# Editing a minibinder against a streptococcal prolyl-tRNA synthetase associated domain

The starting design is a 76-residue helical minibinder that lies against its target, a prolyl-tRNA synthetase associated domain-containing protein from Streptococcus, mainly through its third helix. All the structures here are computed models, and the binding outcomes are predictions drawn from them rather than measurements.

Target sequence: MLYTSDIFTDKPDTFQSELQENVYHVLEELSISYQRVETAPVISMEDCKAIDEKLNMKMVKTLFLCNRQKTKFYLFVTEGEKTFETKAFSQALEIARVSFVPKELFEEMLQTKIGAATIFSALVDKENKIQVVLDSDILANDYYGCSDGTRTGYLKLKTDDVMRKFLTFAKHEPLIIEV

Starting design: MPSSDRSREEFLAYARLLVELRRRRGGRSLEEVFEELARRLGIEFDEDEAFAFIQILDAVGDPERAVEQYRKVFLD

Co-folded model of the target and the binder:
């Protein structure tokens, strides 16, 4: 069983990264309410279920994808238990086959590590090189569960606050697809 | 593609071991998991390949499907 803290509604006392710090600063700047937990490092899908139970939420799956030439980048958010198929994704967007972004570029562009991908990386994409893409299914959920940019901090937010307040602030208009 | 049968079997063994190591408890870093994997399999470990495979495994949730999708995306 994964260790999880009690639920907090205020930011951590200290931050593990600049991305994590920026996440909490933006949430407070935009007056976005949240619940969060601190955990041992999450490395499995079973770990994610423990977090979902604690926060009473469904954590999203956030994938970082690119075209073969690595000139077009996509941050795709879908339901955590939904199986991802690259063919379905590429067909829904009417683009050539996508692949997963390799490690060095992933960490450089998102400012985080595998297992901690988050929509909040749109904050560091100042040149709008990343297209945010949303599975329409996540829009039906009242709450949005995600990493705070680390593998040890997890957030529950209102979906509408992420979609209307955060993405507008980050100047990342999403594409919505059905897969 | 190198001998498809042997290469596929090596990827499946690698995938299953990765799944098992990720399900184990503890605060091990991805680097520590990669090192354990290389040691157990006696295989030279390509960090980029492992990273790509972990992303696919997270996305699809099944080792055999992850191997198939990895081949389509990276080895075609």
């Amino acid at each position: 069983m994964l260790y999880t803290s009690d639920i907090f509604t205020d930011k951590p006392d200290t931050f593990q990264s600049e991305l994590q710090e920026n996440v909490y600063h933006v949430l407070e700047e935009l007056s976005i309410s949240y619940q969060r937990v601190e955990t041992a490092p999450v490395i499995s899908m079973e770990d994610c279920k423990a977090i979902d139970e604690k926060l009473n939420m469904k954590m999203v799956k956030t994938l970082f994808l690119c075209n073969r030439q690595k000139t077009k980048f996509y941050l795709f958010v879908t339901e955590g238990e939904k199986t991802f198929e690259t063919k379905a994704f590429s067909q829904a967007l009417e683009i050539a086959r996508v692949s997963f972004v390799p490690k060095e570029l992933f960490e450089e562009m998102l400012q985080t590590k595998i297992g901690a991908a988050t929509i909040f990386s749109a904050l560091v994409d100042k040149e709008n090189k990343i297209q945010v893409v949303l599975d329409s299914d996540i829009l039906a959920n009242d709450y949005y569960g995600c990493s705070d940019g680390t593998r040890t901090g997890y957030l529950k937010l209102k979906t509408d606050d992420v979609m209307r307040k955060f993405l507008t602030f980050a100047k990342h208009e999403p594409l919505i697809i059905e897969v | 593609m190198p001998s498809s049968d042997r290469s596929r079997e090596e990827f499946l063994a690698y995938a299953r071991l990765l799944v098992e190591l990720r399900r184990r408890r503890g605060g091990r870093s991805l680097e520590e998991v990669f090192e354990e994997l290389a040691r157990r399999l006696g295989i030279e470990f390509d960090e980029d390949e492992a990273f790509a495979f972990i992303q696919i495994l997270d996305a699809v949730g099944d080792p055999e499907r992850a191997v198939e999708q990895y081949r389509k995306v990276f080895l075609d």

On binder helix 3, Phe51, Ile54, Gln55, Ile56 and Ala59 cover a largely hydrophobic target surface that includes Leu63, Phe84, Phe100, Phe106 and Ile114. Gln55 also hydrogen-bonds to the backbone of target Val101, and the backbone of Ala59 bonds to target Lys61 and Phe84. Around the edge, binder Glu47, Arg65 and Asp76 form salt bridges with target Lys103, Glu85 and Arg97, respectively, while Arg22 on helix 1 reaches target Ile43.

Each mutant is compared with the parent, meaning the best design up to that point. Edited positions always belong to the binder.

## Helix 3 and the neighboring end of helix 4

Asp48 to Trp is worth a look, because it is predicted to impair binding to the target. Asp48 only grazes target Lys103, and with Trp there the model finds no reliable placement for the binder. Losing a negative charge near a lysine could hurt, as could adding a bulky ring, but there are no new contacts to tell us which. The parent keeps Asp48.

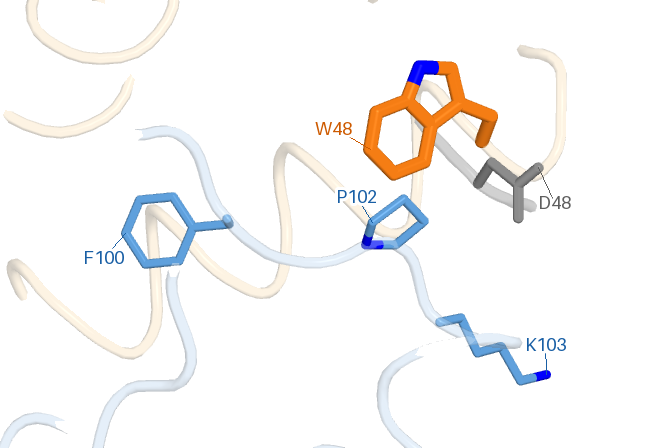
Asp48 to Trp beside target Phe100, Pro102 and Lys103, with the old side chain in gray, the new one in orange and target residues in blue. The close-ups each come from a single predicted structure, whose polar contacts are dashed; only those that persist from model to model count as bonds in the text.

Summary for Phe53 to Leu together with Phe74 to Tyr: a predicted improvement. Position 53, on helix 3, has no lasting contact with the target as either residue. On helix 4, Phe74 only brushes target Ser99 and Phe100, whereas Tyr74 rests against Ser99 and hydrogen-bonds to the Phe100 backbone. The added hydroxyl is a tempting explanation, but this mutant can't separate the two edits. Both go into the new parent.

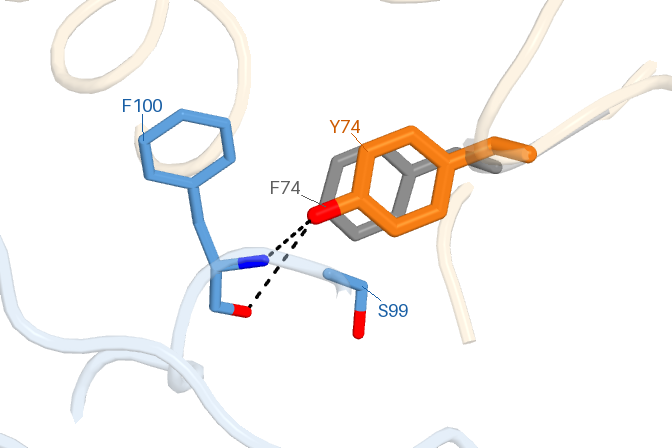
Phe74 to Tyr beside target Ser99 and Phe100.

Against the target, Gln55 to Phe makes for a far worse predicted binder. Gln55 sits in the middle of the interface, against target Phe100, Phe106 and Ile114, with its hydrogen bond to the Val101 backbone. The Phe mutant has no dependable docked position. Hydrophobic neighbors don't guarantee room for a ring, and this one is probably too large and rigid for the site. Gln55 stays.

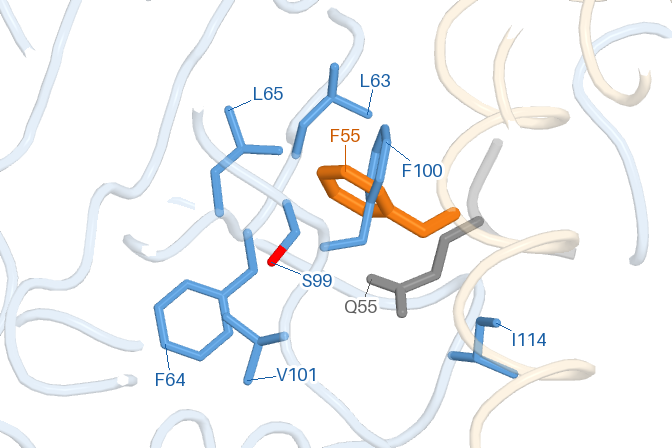
Gln55 to Phe, laid onto the parent's pose, among target Leu63, Phe64, Phe100, Val101 and Ile114.

Gln55 to Val likely leaves complex formation about where it is. Val keeps only the packing on target Ile114, and the binder shifts. Binder Ala59 loses its bond to target Lys61, and target Lys103 trades its salt bridge from binder Glu47 to Asp48, while Glu47 pairs with target Arg151. These new contacts may offset the losses. Since Val can't make the Val101 hydrogen bond either, bulk looks like the better explanation for the Phe result. The parent is unchanged.

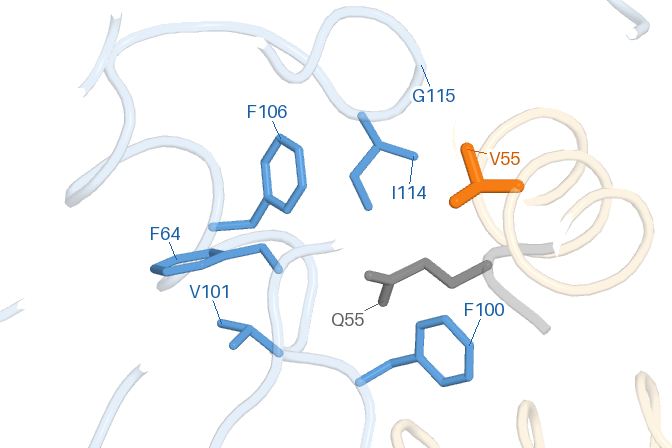
Gln55 to Val among target Phe100, Val101, Phe106 and Ile114.

## Helix 2 and the face toward target Phe100

Leu37 to Ala deserves a look, because it improves predicted binding. Neither side chain at this helix 2 position holds a contact with the target, and the only change elsewhere is that binder Arg22 stops packing on target Ile43. The contacts don't explain the gain, though a smaller residue might let the binder's helices settle differently. Ala37 is carried forward.

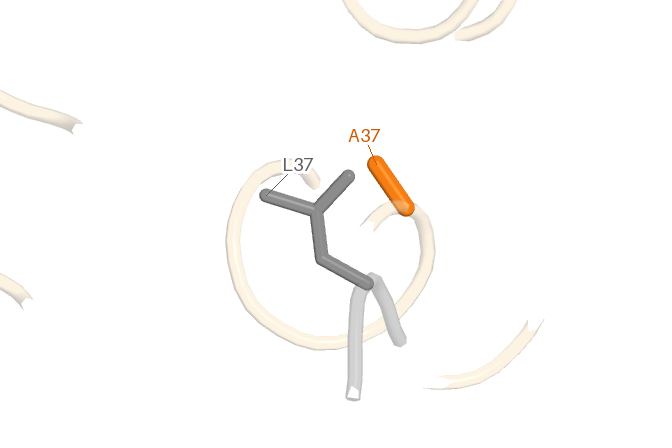
Leu37 to Ala, with no target residue close enough to be drawn.

Summary for Ile56 to Ala: a predicted setback. Ile56 lies against the ring of target Phe100, which Ala hardly reaches in this mutant. Helix 4 also gives up hydrogen bonds, from binder Arg65 to target Thr83 and from binder Gln69 to the backbones of target Phe84 and Thr86. The larger, branched side chain plausibly covers the ring better and helps seat the next helix. Ile56 stays.

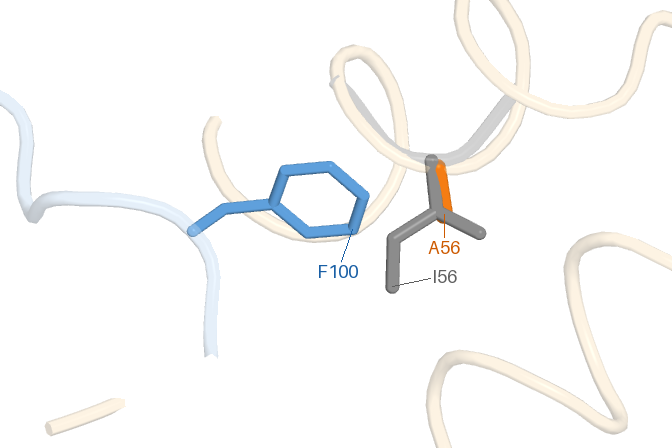
Ile56 to Ala beside target Phe100.

## The rim and the outlying positions

Against the target, Lys72 to Glu makes for an essentially unchanged binder in the prediction. Lys72, on helix 4, bonds to target Arg97 through its backbone. Glu keeps that bond and adds packing and salt bridges with target Lys87 and Arg97. Elsewhere the results are mixed: binder Arg65 swaps target Thr83 for Glu85, and binder Gln55 leaves target Phe106. Salt bridges at an exposed edge compete with water, which may be why the better charge match earns nothing. The edit isn't kept.

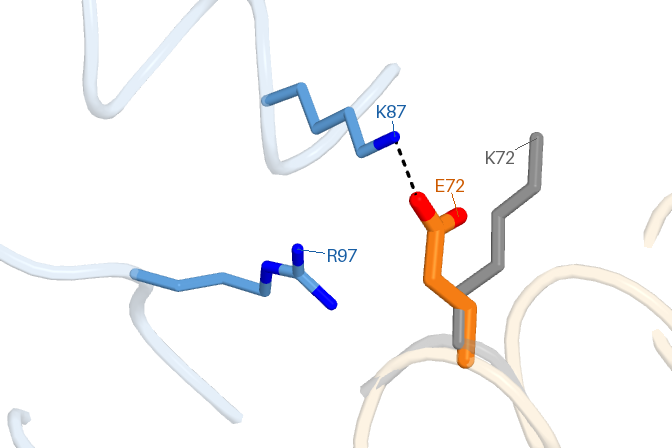
Lys72 to Glu beside target Lys87 and Arg97.

Leu17 to Ala likely has little effect on complex formation. This helix 1 position makes no persistent target contact before or after, so a neutral prediction is unsurprising. The parent retains Leu17.

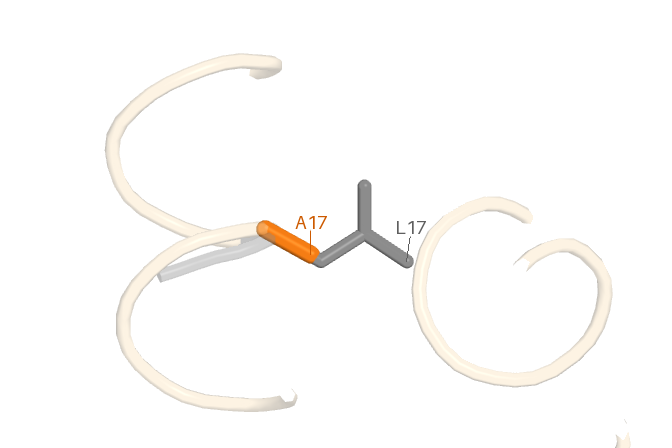
Leu17 to Ala, with no target residue within drawing range.

Val60 to Thr is worth a look, because it doesn't appreciably move predicted binding. At the end of helix 3, Val packs against target Thr83, while Thr makes a backbone hydrogen bond to that residue instead. Binder Arg22 also picks up target Ser44. Val and Thr have nearly the same shape, so the site seems tolerant of a polar group at this size. Val60 remains.

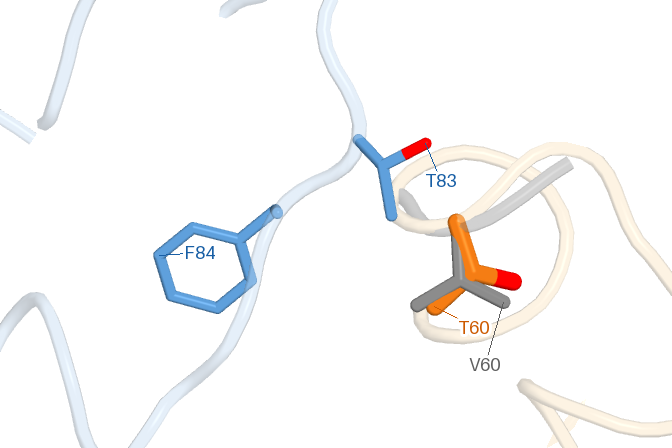
Val60 to Thr beside target Thr83 and Phe84.

## Helix 2 and the loop leading into it

Summary for Glu31 to Lys: a large predicted setback. Glu31 sits near the like-charged target Glu107, so a reversal looks sensible on paper. Yet Lys finds no steady partner, and the binder moves. Binder Val73 and Tyr74 gain contact with target Pro102, but binder Arg22, Leu30 and Glu47 lose their holds on target Ile43, Arg151 and Lys103, respectively. With Arg151 next to this part of helix 2, a positive charge may be unwelcome. Glu31 stays.

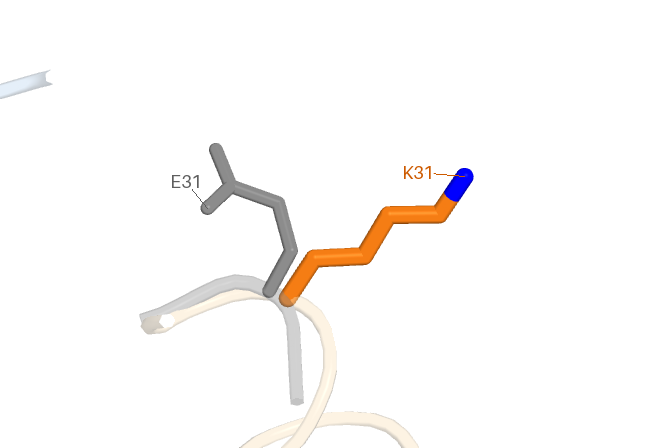
Glu31 to Lys, with the parent laid onto the new pose and no target residue close enough to be drawn.

Against the target, Arg28 to Leu makes for a better predicted binder. Arg28, in the loop before helix 2, has no stable target contact, and Leu just skims target Ile43. Binder Asp58 gains a backbone hydrogen bond to target Lys61, while binder Glu47 loses its salt bridge to target Lys103 and binder Gln69 loses its bonds to target Phe84 and Thr86. A nonpolar residue may suit the Ile43 neighborhood, but so light a touch is a weak explanation. Leu28 joins the parent.

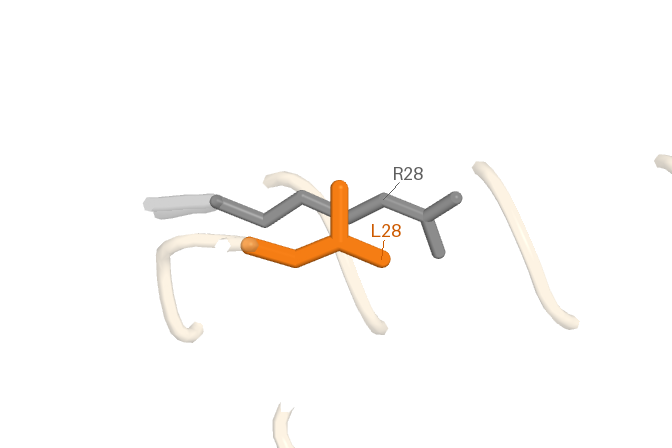
Arg28 to Leu, with no target residue near enough to appear.

Gly26 to Pro likely disfavors complex formation. Gly26 has no regular contact with the target, and Pro only grazes target Ile43. Binder Arg22 and Glu47 gain contacts, but helix 2 is disturbed: binder Leu30 leaves target Ile43 and Arg151 for Ile114, and binder Glu31 loses the salt bridge it makes with Arg151 in this parent. Glycine allows backbone angles that proline can't adopt, so the loop may no longer position the helix as well. Gly26 is retained.

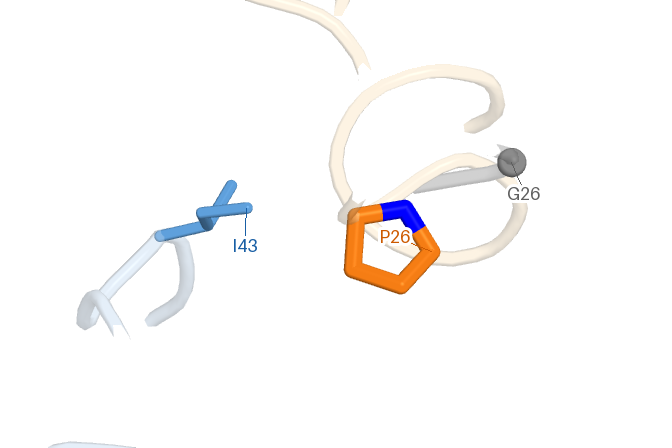
Gly26 to Pro beside target Ile43, with the parent laid onto the new pose.

## Helices 3 and 4 and the turn between them

Gln69 to Leu merits a look, because it is predicted to improve binding. In this parent, Gln69 on helix 4 only brushes target Phe84, Glu85, Thr86 and Phe100. Leu is similarly light on Thr86 and Phe100, so no firm new contact accounts for the gain. An amide without steady hydrogen bonds may be a poor neighbor for aromatic rings, and Leu also favors a helix. Leu69 is carried forward.

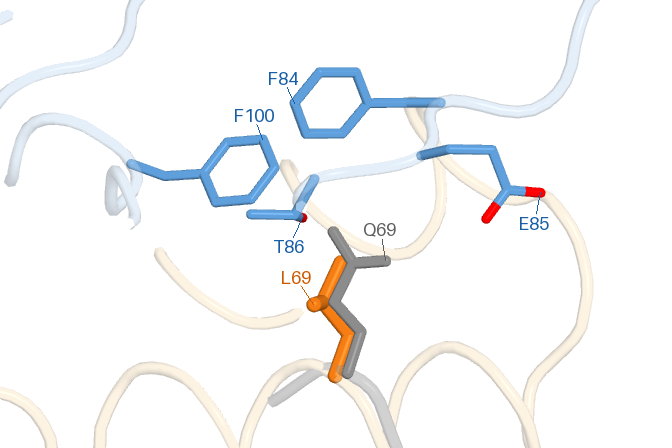
Gln69 to Leu among target Phe84, Glu85, Thr86 and Phe100.

Summary for Ile56 to Ala together with Asp58 to Phe: a large predicted setback. Ala56 still packs on target Phe100 here. Position 58 exchanges its backbone bond to target Lys61 for packing against target Ile43, Ser44, Ile114 and Gly115, and binder Arg25 loses its salt bridge with target Asp47. The extra packing is evidently no guarantee of a better fit. Ala56 was already unfavorable in an earlier parent and Phe58 isn't tested alone, so the blame can't be divided. Neither edit is kept.

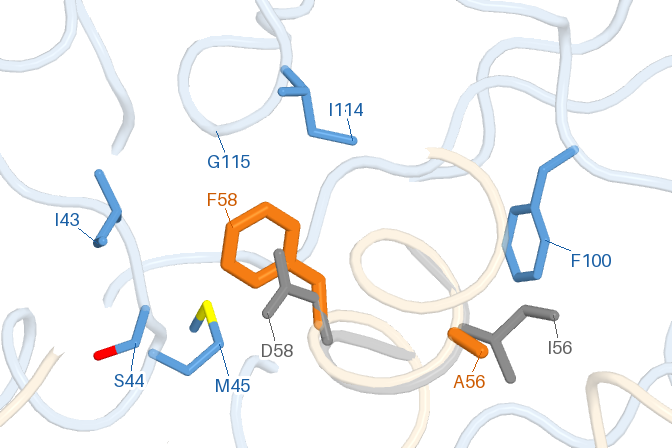
Ile56 to Ala and Asp58 to Phe among target Ile43, Ser44, Phe100, Ile114 and Gly115.

Against the target, Tyr74 back to Phe makes for much the same predicted binder. The hydrogen bond to the target Phe100 backbone disappears and the packing on target Ser99 fades, while binder Glu47 regains its salt bridge to target Lys103. The hydroxyl therefore looks dispensable in this parent, which cautions against crediting it for the earlier gain alongside Leu53. Tyr74 stays.

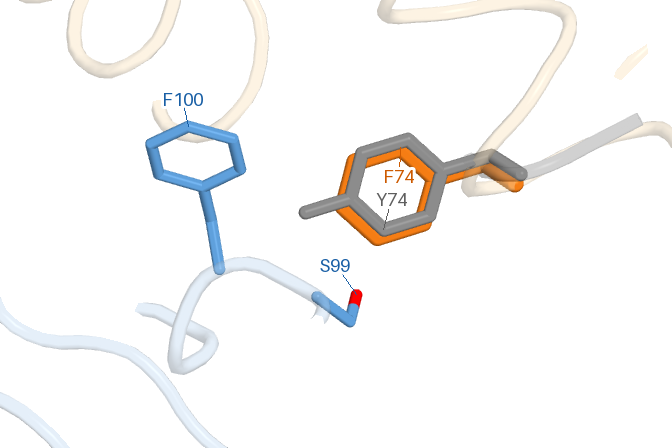
Tyr74 to Phe beside target Ser99 and Phe100.

Pro63 to Lys likely disfavors complex formation strongly. Neither residue keeps a contact with the target, yet the binder shifts, so direct contacts offer no explanation. Proline often suits the start of a helix, and here it may fix the turn that aligns helix 4 with helix 3. The parent keeps Pro63.

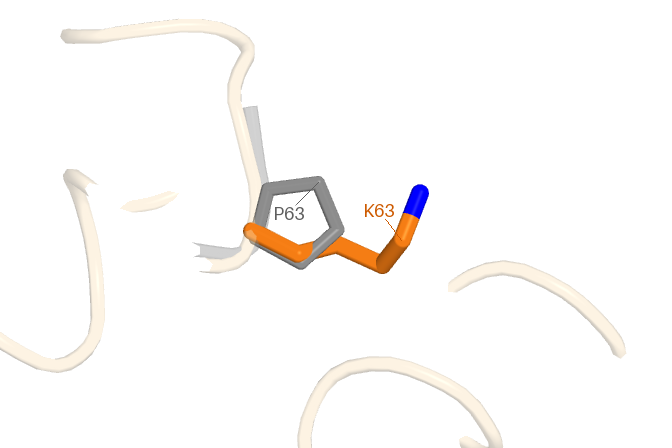
Pro63 to Lys, with no target residue close enough to be drawn.

## The whole interface

The best design is the parent that emerges from Gln69 to Leu, which also carries Arg28 to Leu, Leu37 to Ala, Phe53 to Leu and Phe74 to Tyr. It is predicted to bind far better than the starting design, and its interface is modeled with confidence.

Final design: MPSSDRSREEFLAYARLLVELRRRRGGLSLEEVFEEAARRLGIEFDEDEAFALIQILDAVGDPERAVELYRKVYLD

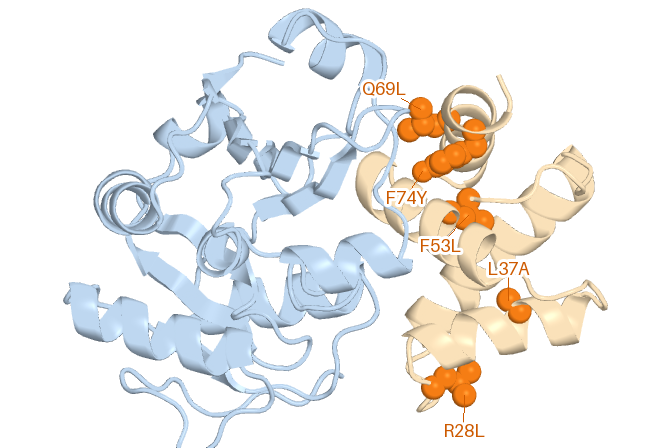
The final complex, with the target in pale blue, the binder in pale orange and the side chains that differ from the start as orange spheres.

The predictions favor keeping helix 3 as the core. Binder Phe51 and Ile54 supply hydrophobic cover for target Ile114, Ile56 does so for target Phe100, and little Ala59 sits close enough to bond with target Lys61 and Phe84 through its backbone. Of these, only Ile56 is tested, and it is preferred over Ala. Position 55 suits a modest side chain, either Gln or Val.

Around that core, the predictions favor Leu at binder positions 28 and 69, Ala at 37, and Glu31 facing target Arg151. Position 74 accepts Tyr or Phe and position 60 accepts Val or Thr, while extra salt bridges from position 72 bring no clear gain.

The models argue against large aromatics at binder positions 48 and 55, Lys at 31, and Phe58 combined with Ala56. They also favor keeping Gly26 and Pro63, which make no steady target contact but probably shape the turns that hold the binding helices in place.